Client: Here is my target, a phosphoribosylglycinamide formyltransferase from the Terrabacteria group: MTPEETAVLDRLRAVCLALPEVEERESHGEPTWFIRGKRTLAMFSSHHHGKRLGFWCPAPEGVQELRMEQDPDVFYRPPYVGVHGWLGVNLDAGPDWEDVEEIVRDAYLKVAPKTLAARLA

And here is my starting minibinder: MEKEIIKMAEEILEELKGEIEKAGYSLRVEPDYIDVFNRKGEAVIRISVHGNLLELLYSNENIEKDYDKISRDEFYKLIKKALEAVIEHDAANQ

Modelled complex:
Amino acid sequence: MTPEETAVLDRLRAVCLALPEVEERESHGEPTWFIRGKRTLAMFSSHHHGKRLGFWCPAPEGVQELRMEQDPDVFYRPPYVGVHGWLGVNLDAGPDWEDVEEIVRDAYLKVAPKTLAARLA
Amino acid sequence: MEKEIIKMAEEILEELKGEIEKAGYSLRVEPDYIDVFNRKGEAVIRISVHGNLLELLYSNENIEKDYDKISRDEFYKLIKKALEAVIEHDAANQ
Repeated sequence: MTPEETAVLDRLRAVCLALPEVEERESHGEPTWFIRGKRTLAMFSSHHHGKRLGFWCPAPEGVQELRMEQDPDVFYRPPYVGVHGWLGVNLDAGPDWEDVEEIVRDAYLKVAPKTLAARLA
Repeated sequence: MEKEIIKMAEEILEELKGEIEKAGYSLRVEPDYIDVFNRKGEAVIRISVHGNLLELLYSNENIEKDYDKISRDEFYKLIKKALEAVIEHDAANQ
């Protein structure tokens, strides 16, 4: 990984690990964050294998389409999971990290167990 | 070990070939993963292997299984369930 990719990964890691009971491990060859080791919060996407630098995460209904329409240079439909509304976020383009925090928080609230999600809210 | 796990996944997908071909789906097989593509050419399932760990990504699922702790029949059922889920979703959204 380049220094730039490492800096992006480190920043995203901090965002994910700030949330309750989030753990990191490798999944499908990429750093991935899980709630209680089971529910996927976010999957890192490196430039490796032709991917874009960024991450994929669950998103509330309709958000994938809305975000892609508003900023197609940043937001996209990832493979495998995108057909079910996951959001791809390009971090090469100098993302708004406050927006990234909101996106990751929304993913957390969507997929976390309800008792855990209630603690966050 | 990875080579043997991928070979078993290929064998299972060959047993499901009728369903795959009927849906117009296709496969790409690599040394440590298999991608399944729908009729539109979109990747909808990934089966990955890292050491003794099986990983299956599709829809809203990211499933991990220890190869030593899963039977071939259980692996067949996981792959078949994934294939049926993505085919059903495609049919509902045509």

Where do they meet?

Consultant: The site spans target strand residues R25, E26, S27, F34, T40, M43 and W56, and loop residues H28, P79, Y80, V81, V83, H84 and W86. The binder meets it with its strands, loops and second helix. Every structure here is a model, and every binding outcome a prediction drawn from it rather than a measurement. We compare each mutant with the reference, the best design so far.

Client: Binder loop residue S59 makes a backbone-to-backbone hydrogen bond with target Y80, and hydrogen-bonds to and rests against target H84. Is the S59G mutant a stronger or weaker binder?

Consultant: Stronger, by prediction, so it becomes the reference. G59 only grazes target Y80, V81, H84 and W86, so the contacts don't explain the gain. Perhaps the loop settles more comfortably without serine.

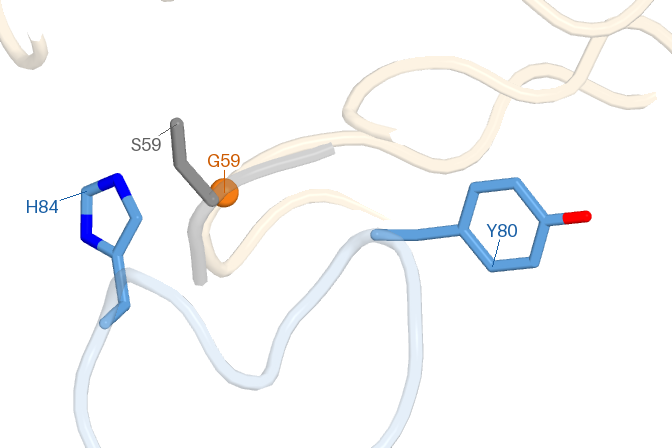
S59G near target Y80 and H84, with the old side chain gray, the new one orange and target residues blue. Dashes in these pictures mark polar contacts in a single prediction; the text goes by what most predictions agree on, which may be fewer bonds.

Client: In the binder's loops, E42 skims target V83, while N60 leans on target H84 and hydrogen-bonds to W86. Does E42W+N60M leave binding intact?

Consultant: No, predicted binding is badly impaired, and no reliable complex emerges. The lost amide or the bulky tryptophan could be responsible; this mutant can't separate them.

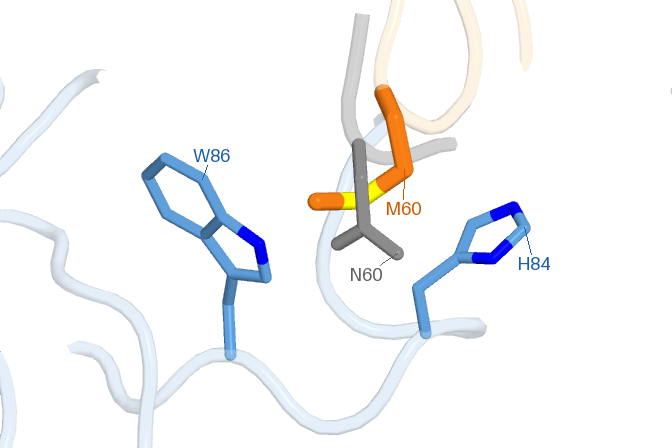
N60M beside target H84 and W86.

Client: N62, on binder strand 5, hydrogen-bonds to target S27 and H28. Does N62I weaken or strengthen binding?

Consultant: It weakens predicted binding sharply, leaving the binder's placement uncertain. Isoleucine's side chain cannot form hydrogen bonds, which probably matters against these polar partners.

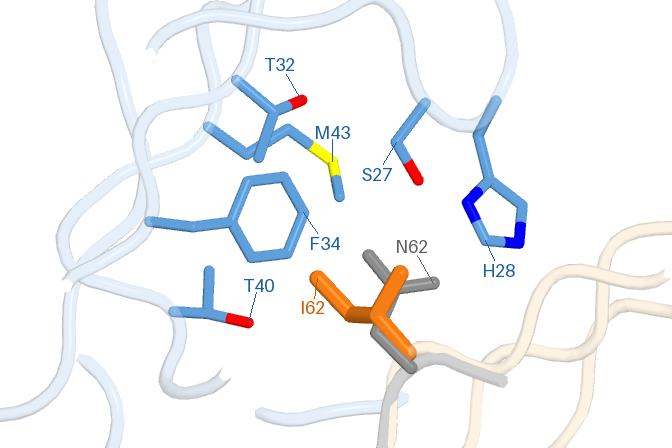
N62I among target S27, H28, T32, F34, T40 and M43.

Client: Would N62V, replacing that same partner of target S27 and H28, count as affinity-maturing?

Consultant: No, computed affinity erodes severely, again without a dependable pose. A smaller hydrophobic residue offers no rescue, suggesting the trouble goes beyond bulk to lost polarity.

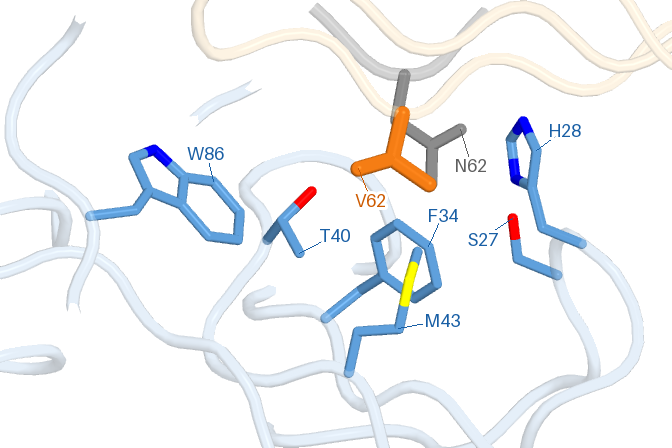
N62V among target S27, H28, F34, T40, M43 and W86.

Client: R46, on binder strand 3, lies against target Y80 and hydrogen-bonds to it. True or false: with R46T, the binder no longer binds as well as the reference.

Consultant: True, it is predicted to bind far less well, and cannot be placed with confidence. Threonine may be too short to cover the tyrosine ring.

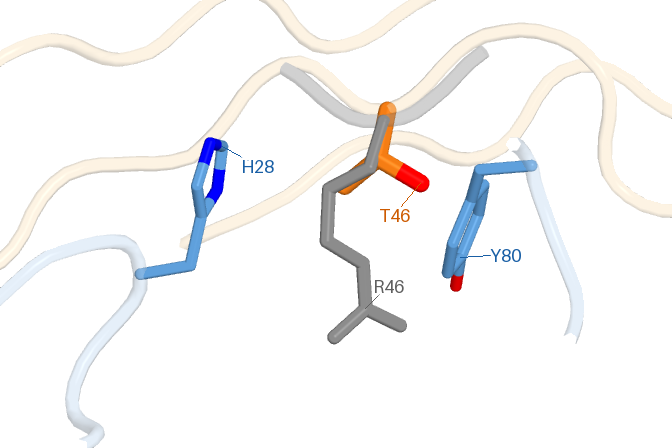
R46T laid onto the reference pose, near target H28 and Y80.

Client: Binder loop residue A43 nestles against target Y80, their backbones hydrogen-bonded. Pick the word for A43F's binding: stronger or weaker?

Consultant: Weaker, by a wide predicted margin, with no trustworthy pose. Where backbones approach so closely, a phenyl ring probably has no room.

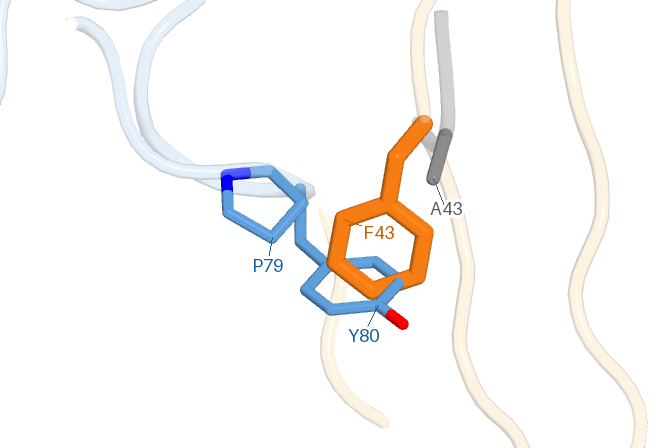
A43F laid onto the reference pose, near target P79 and Y80.

Client: S48, on binder strand 3, touches and hydrogen-bonds to target H28. E55, on binder strand 4, lies against target S27 and H28 and hydrogen-bonds to the latter's backbone. Is S48T+E55S a stronger or weaker binder?

Consultant: Much weaker, in the model. Both new residues keep their hydrogen bonds and packing with target H28, but S55 misses target S27. Binder H50 gains a hydrogen bond to target E26, and binder E64 now touches and hydrogen-bonds to target S27. Glutamate's lost reach may matter, though neither substitution is isolated here.

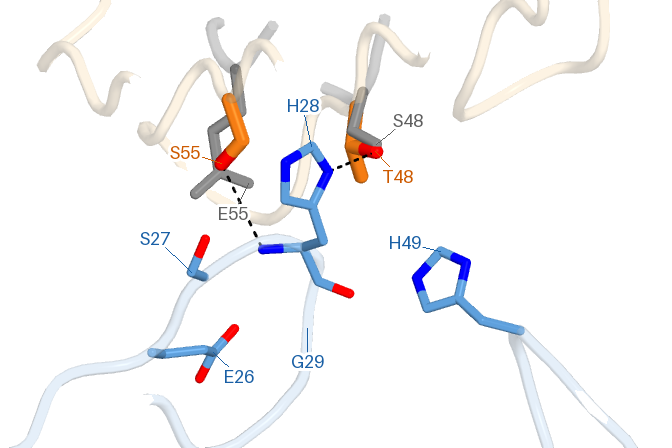
S48T+E55S beside target E26, S27, H28, G29 and H49.

Client: H89, on binder helix 2, rests on target V83 and H84. If we change it along with binder E55, that neighbor of target S27 and H28, does E55Q+H89N leave binding intact?

Consultant: No, expected binding falls steeply. Q55 keeps glutamate's contacts, while N89 retains target H84 but loses V83. Binder S48 stops packing against target H28, and binder E64 gains a hydrogen bond to target S27. Either the lost charge or the lost ring could be the cause.

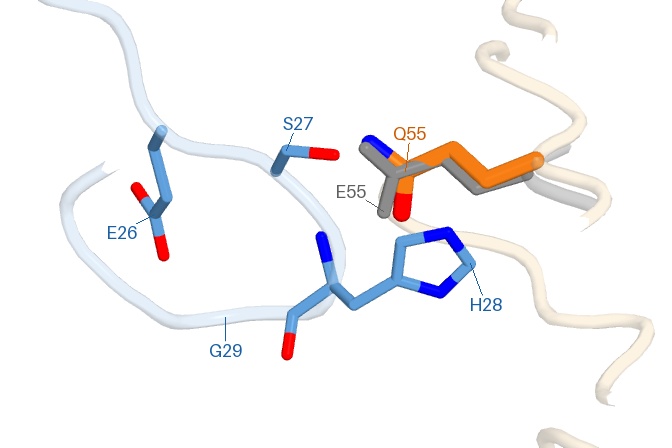
E55Q beside target E26, S27, H28 and G29.

Client: H50, on binder strand 3, just brushes target E26. Does H50Y weaken or strengthen binding?

Consultant: It weakens modeled binding. Y50 hydrogen-bonds to target E26 and presses against E26 and G29, but binder S48 loses its packing with target H28. The larger ring may nudge the strand out of position; added contacts need not mean a better fit.

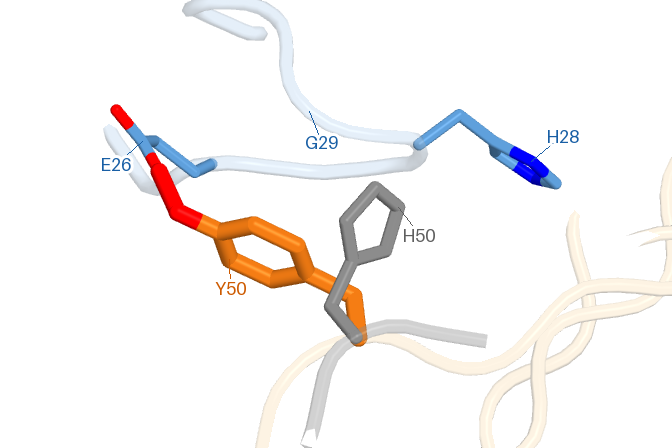
H50Y beside target E26, H28 and G29.

Client: Back to binder R46, with its packing and hydrogen bond to target Y80. Would R46L be affinity-maturing?

Consultant: Yes, predicted affinity improves, and R46L joins S59G in the reference. L46 gives up the hydrogen bond but lies against both target H28 and Y80, although binder S48 loses its packing with H28. Considering threonine too, this position seems to need enough nonpolar reach to meet those rings.

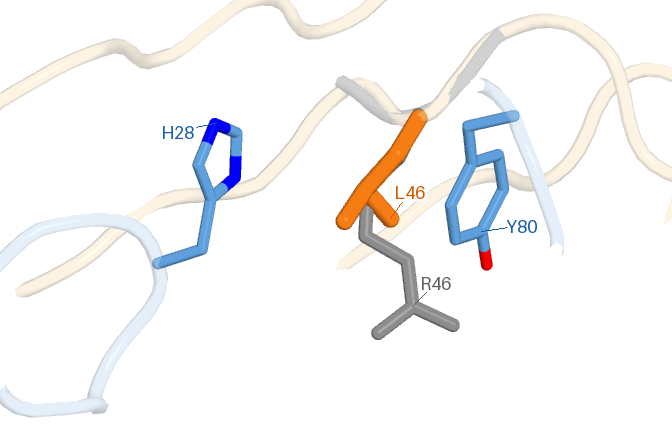
R46L with target H28 and Y80.

Client: Binder G59 grazes target Y80, V81, H84 and W86, and binder H89 sits against target V83 and H84. True or false: G59Q+H89F no longer binds as well as the reference.

Consultant: False; it is predicted to bind better, and both substitutions carry forward. Q59 restores the backbone hydrogen bond with target Y80 and leans on H84, while F89 covers target V83 and H84. Binder S48 regains packing with target H28, and binder H50 settles against target E26. Phenylalanine may suit the nonpolar valine, but neither substitution can take sole credit.

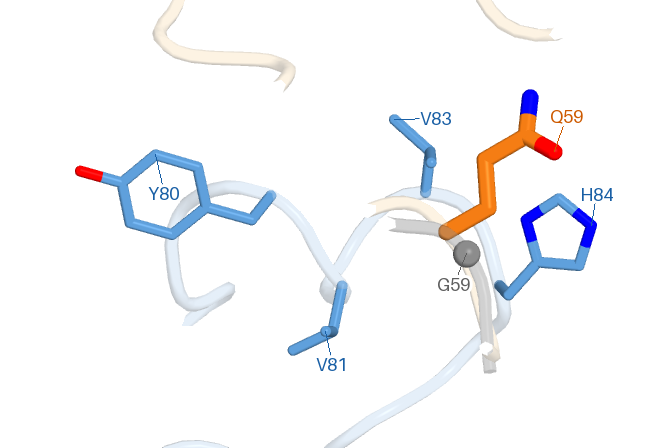
G59Q near target Y80, V81, V83 and H84.

Client: Binder E55 still lies along target S27 and H28, hydrogen-bonded to the H28 backbone. Does E55S alone make binding stronger or weaker?

Consultant: Far weaker, as computed. S55 keeps its hold on target H28 but loses S27. Binder Q59 loses its backbone bond with target Y80, and binder N60 its packing with target H84. New contacts from binder H50 to target G29 and binder E64 to target S27 don't compensate. Glutamate may help seat the whole binder, and its loss could also account for S48T+E55S.

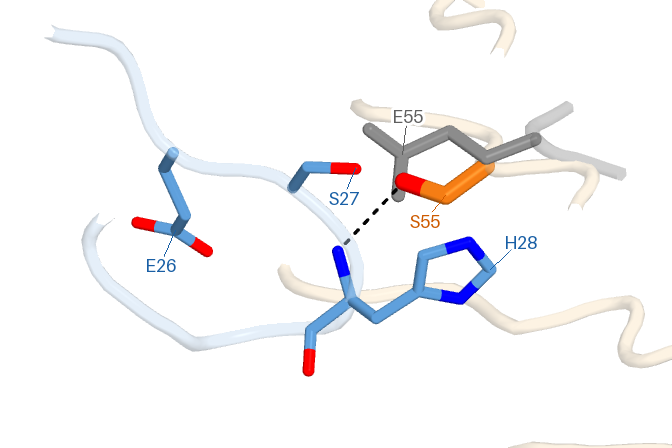
E55S beside target E26, S27 and H28.

Client: Binder L46 contacts target H28 and Y80. Is the L46G mutant a stronger or weaker binder than the reference?

Consultant: Much weaker by prediction, with no convincing pose. Glycine removes the side chain that meets both rings, and may also destabilize the strand.

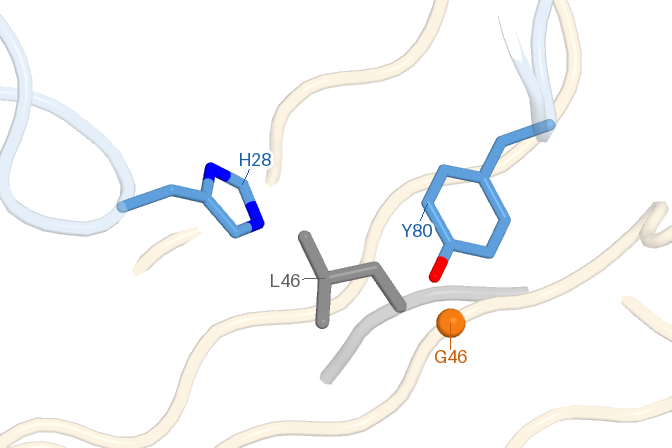
L46G with target H28 and Y80.

Client: D35, on binder strand 2, touches and hydrogen-bonds to target Y80. Does D35V leave binding intact?

Consultant: Yes, predicted binding is essentially untouched, and the reference keeps D35. V35 still rests against target Y80, so the hydrogen bond seems dispensable, or nonpolar contact offsets its loss.

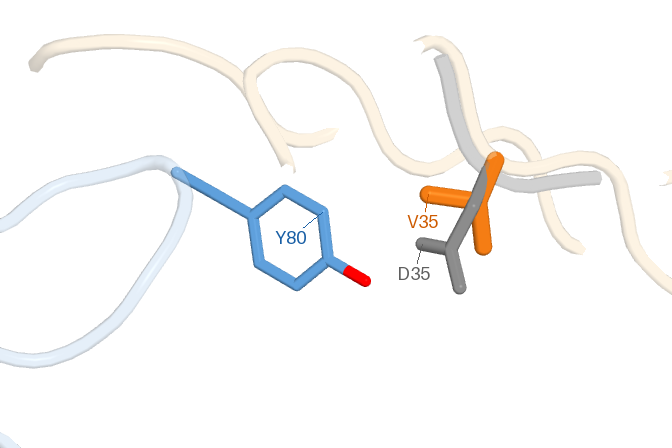
D35V beside target Y80.

Client: Binder N62 now hydrogen-bonds to target S27, H28 and T40. Does N62Q weaken or strengthen binding?

Consultant: It greatly weakens computed binding. Q62 keeps the bonds to target S27 and T40 and presses against F34, T40 and M43, but loses the bond to H28. Together with isoleucine and valine, this suggests a need for an amide at asparagine's length.

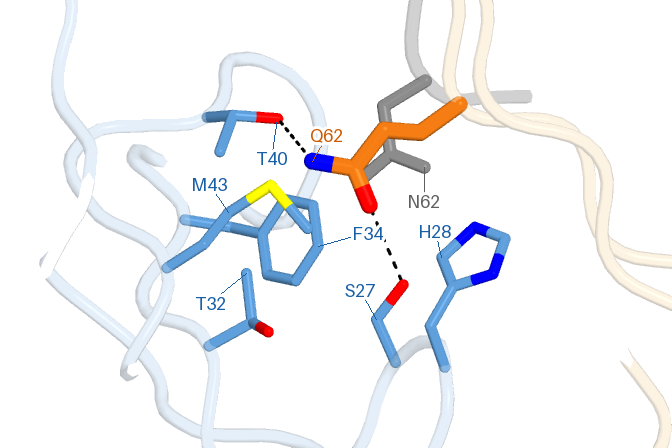
N62Q among target S27, H28, T32, F34, T40 and M43.

Client: L57, on binder strand 4, sits among target H28, M43, Y80 and V81. Would L57I be considered affinity-maturing?

Consultant: No, expected affinity drops heavily, and the model finds no secure placement. Isoleucine matches leucine's size but branches nearer the backbone, so shape probably matters in this pocket.

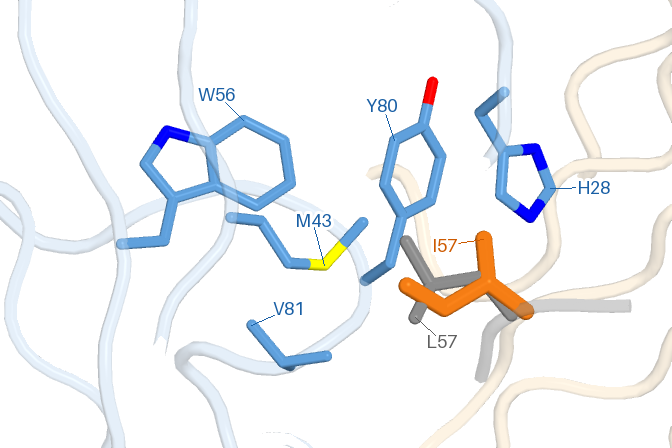
L57I among target H28, M43, W56, Y80 and V81.

Client: True or false: with L57K, replacing the leucine in that same pocket, the binder no longer binds as well as the reference.

Consultant: True, modeled binding is far poorer, with no reliable pose. Lysine would likely bury a charge in largely nonpolar surroundings, and it too lacks leucine's shape.

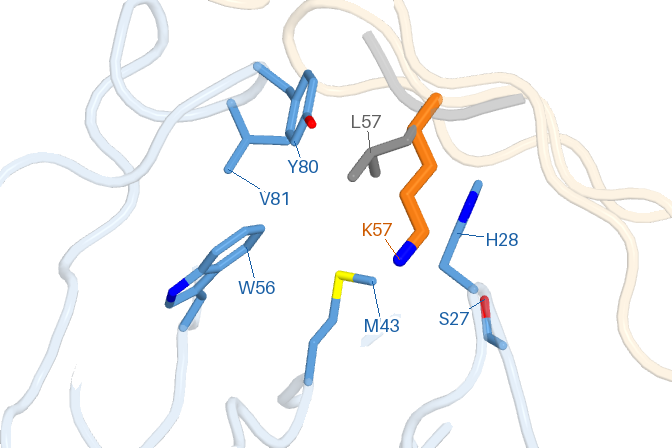
L57K laid onto the reference pose, among target S27, H28, M43, W56, Y80 and V81.

Client: Which design comes out best overall?

Consultant: The one carrying R46L+S59Q+H89F, with position 59 reached by way of glycine. It is predicted to bind far better than the start. Its sequence is: MEKEIIKMAEEILEELKGEIEKAGYSLRVEPDYIDVFNRKGEAVILISVHGNLLELLYQNENIEKDYDKISRDEFYKLIKKALEAVIEFDAANQ

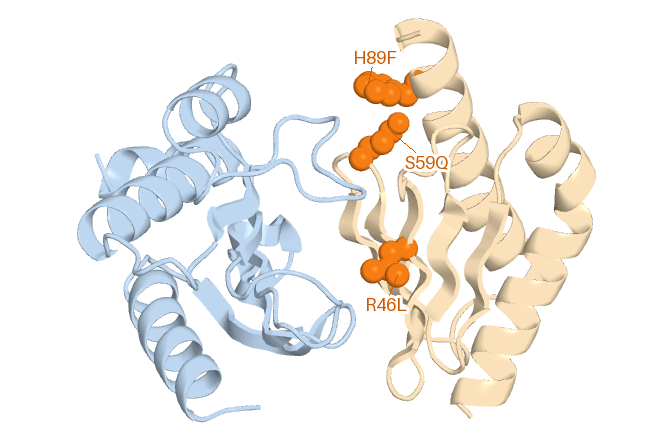
The whole final complex, with the target pale blue, the binder pale orange and side chains that differ from the start as orange spheres.

Client: So what does this target want from a binder?

Consultant: The predictions favor close packing around target H28 and Y80, with leucines at binder positions 46 and 57 and a small alanine at 43. Beside that, they favor precisely sized polar residues: binder N62 hydrogen-bonding to target S27, H28 and T40, and binder E55 reaching along target S27 and H28. Binder Q59 and F89 are favored as a pair around target H84, while binder position 35 accepts aspartate or valine. Keeping binder S48 and N60 is prudent, though neither is changed alone.

On the binder, the predictions argue against short side chains at 46 or 55, large aromatics at 43 or 50, early branching or charge at 57, and hydrophobic or longer residues at 62.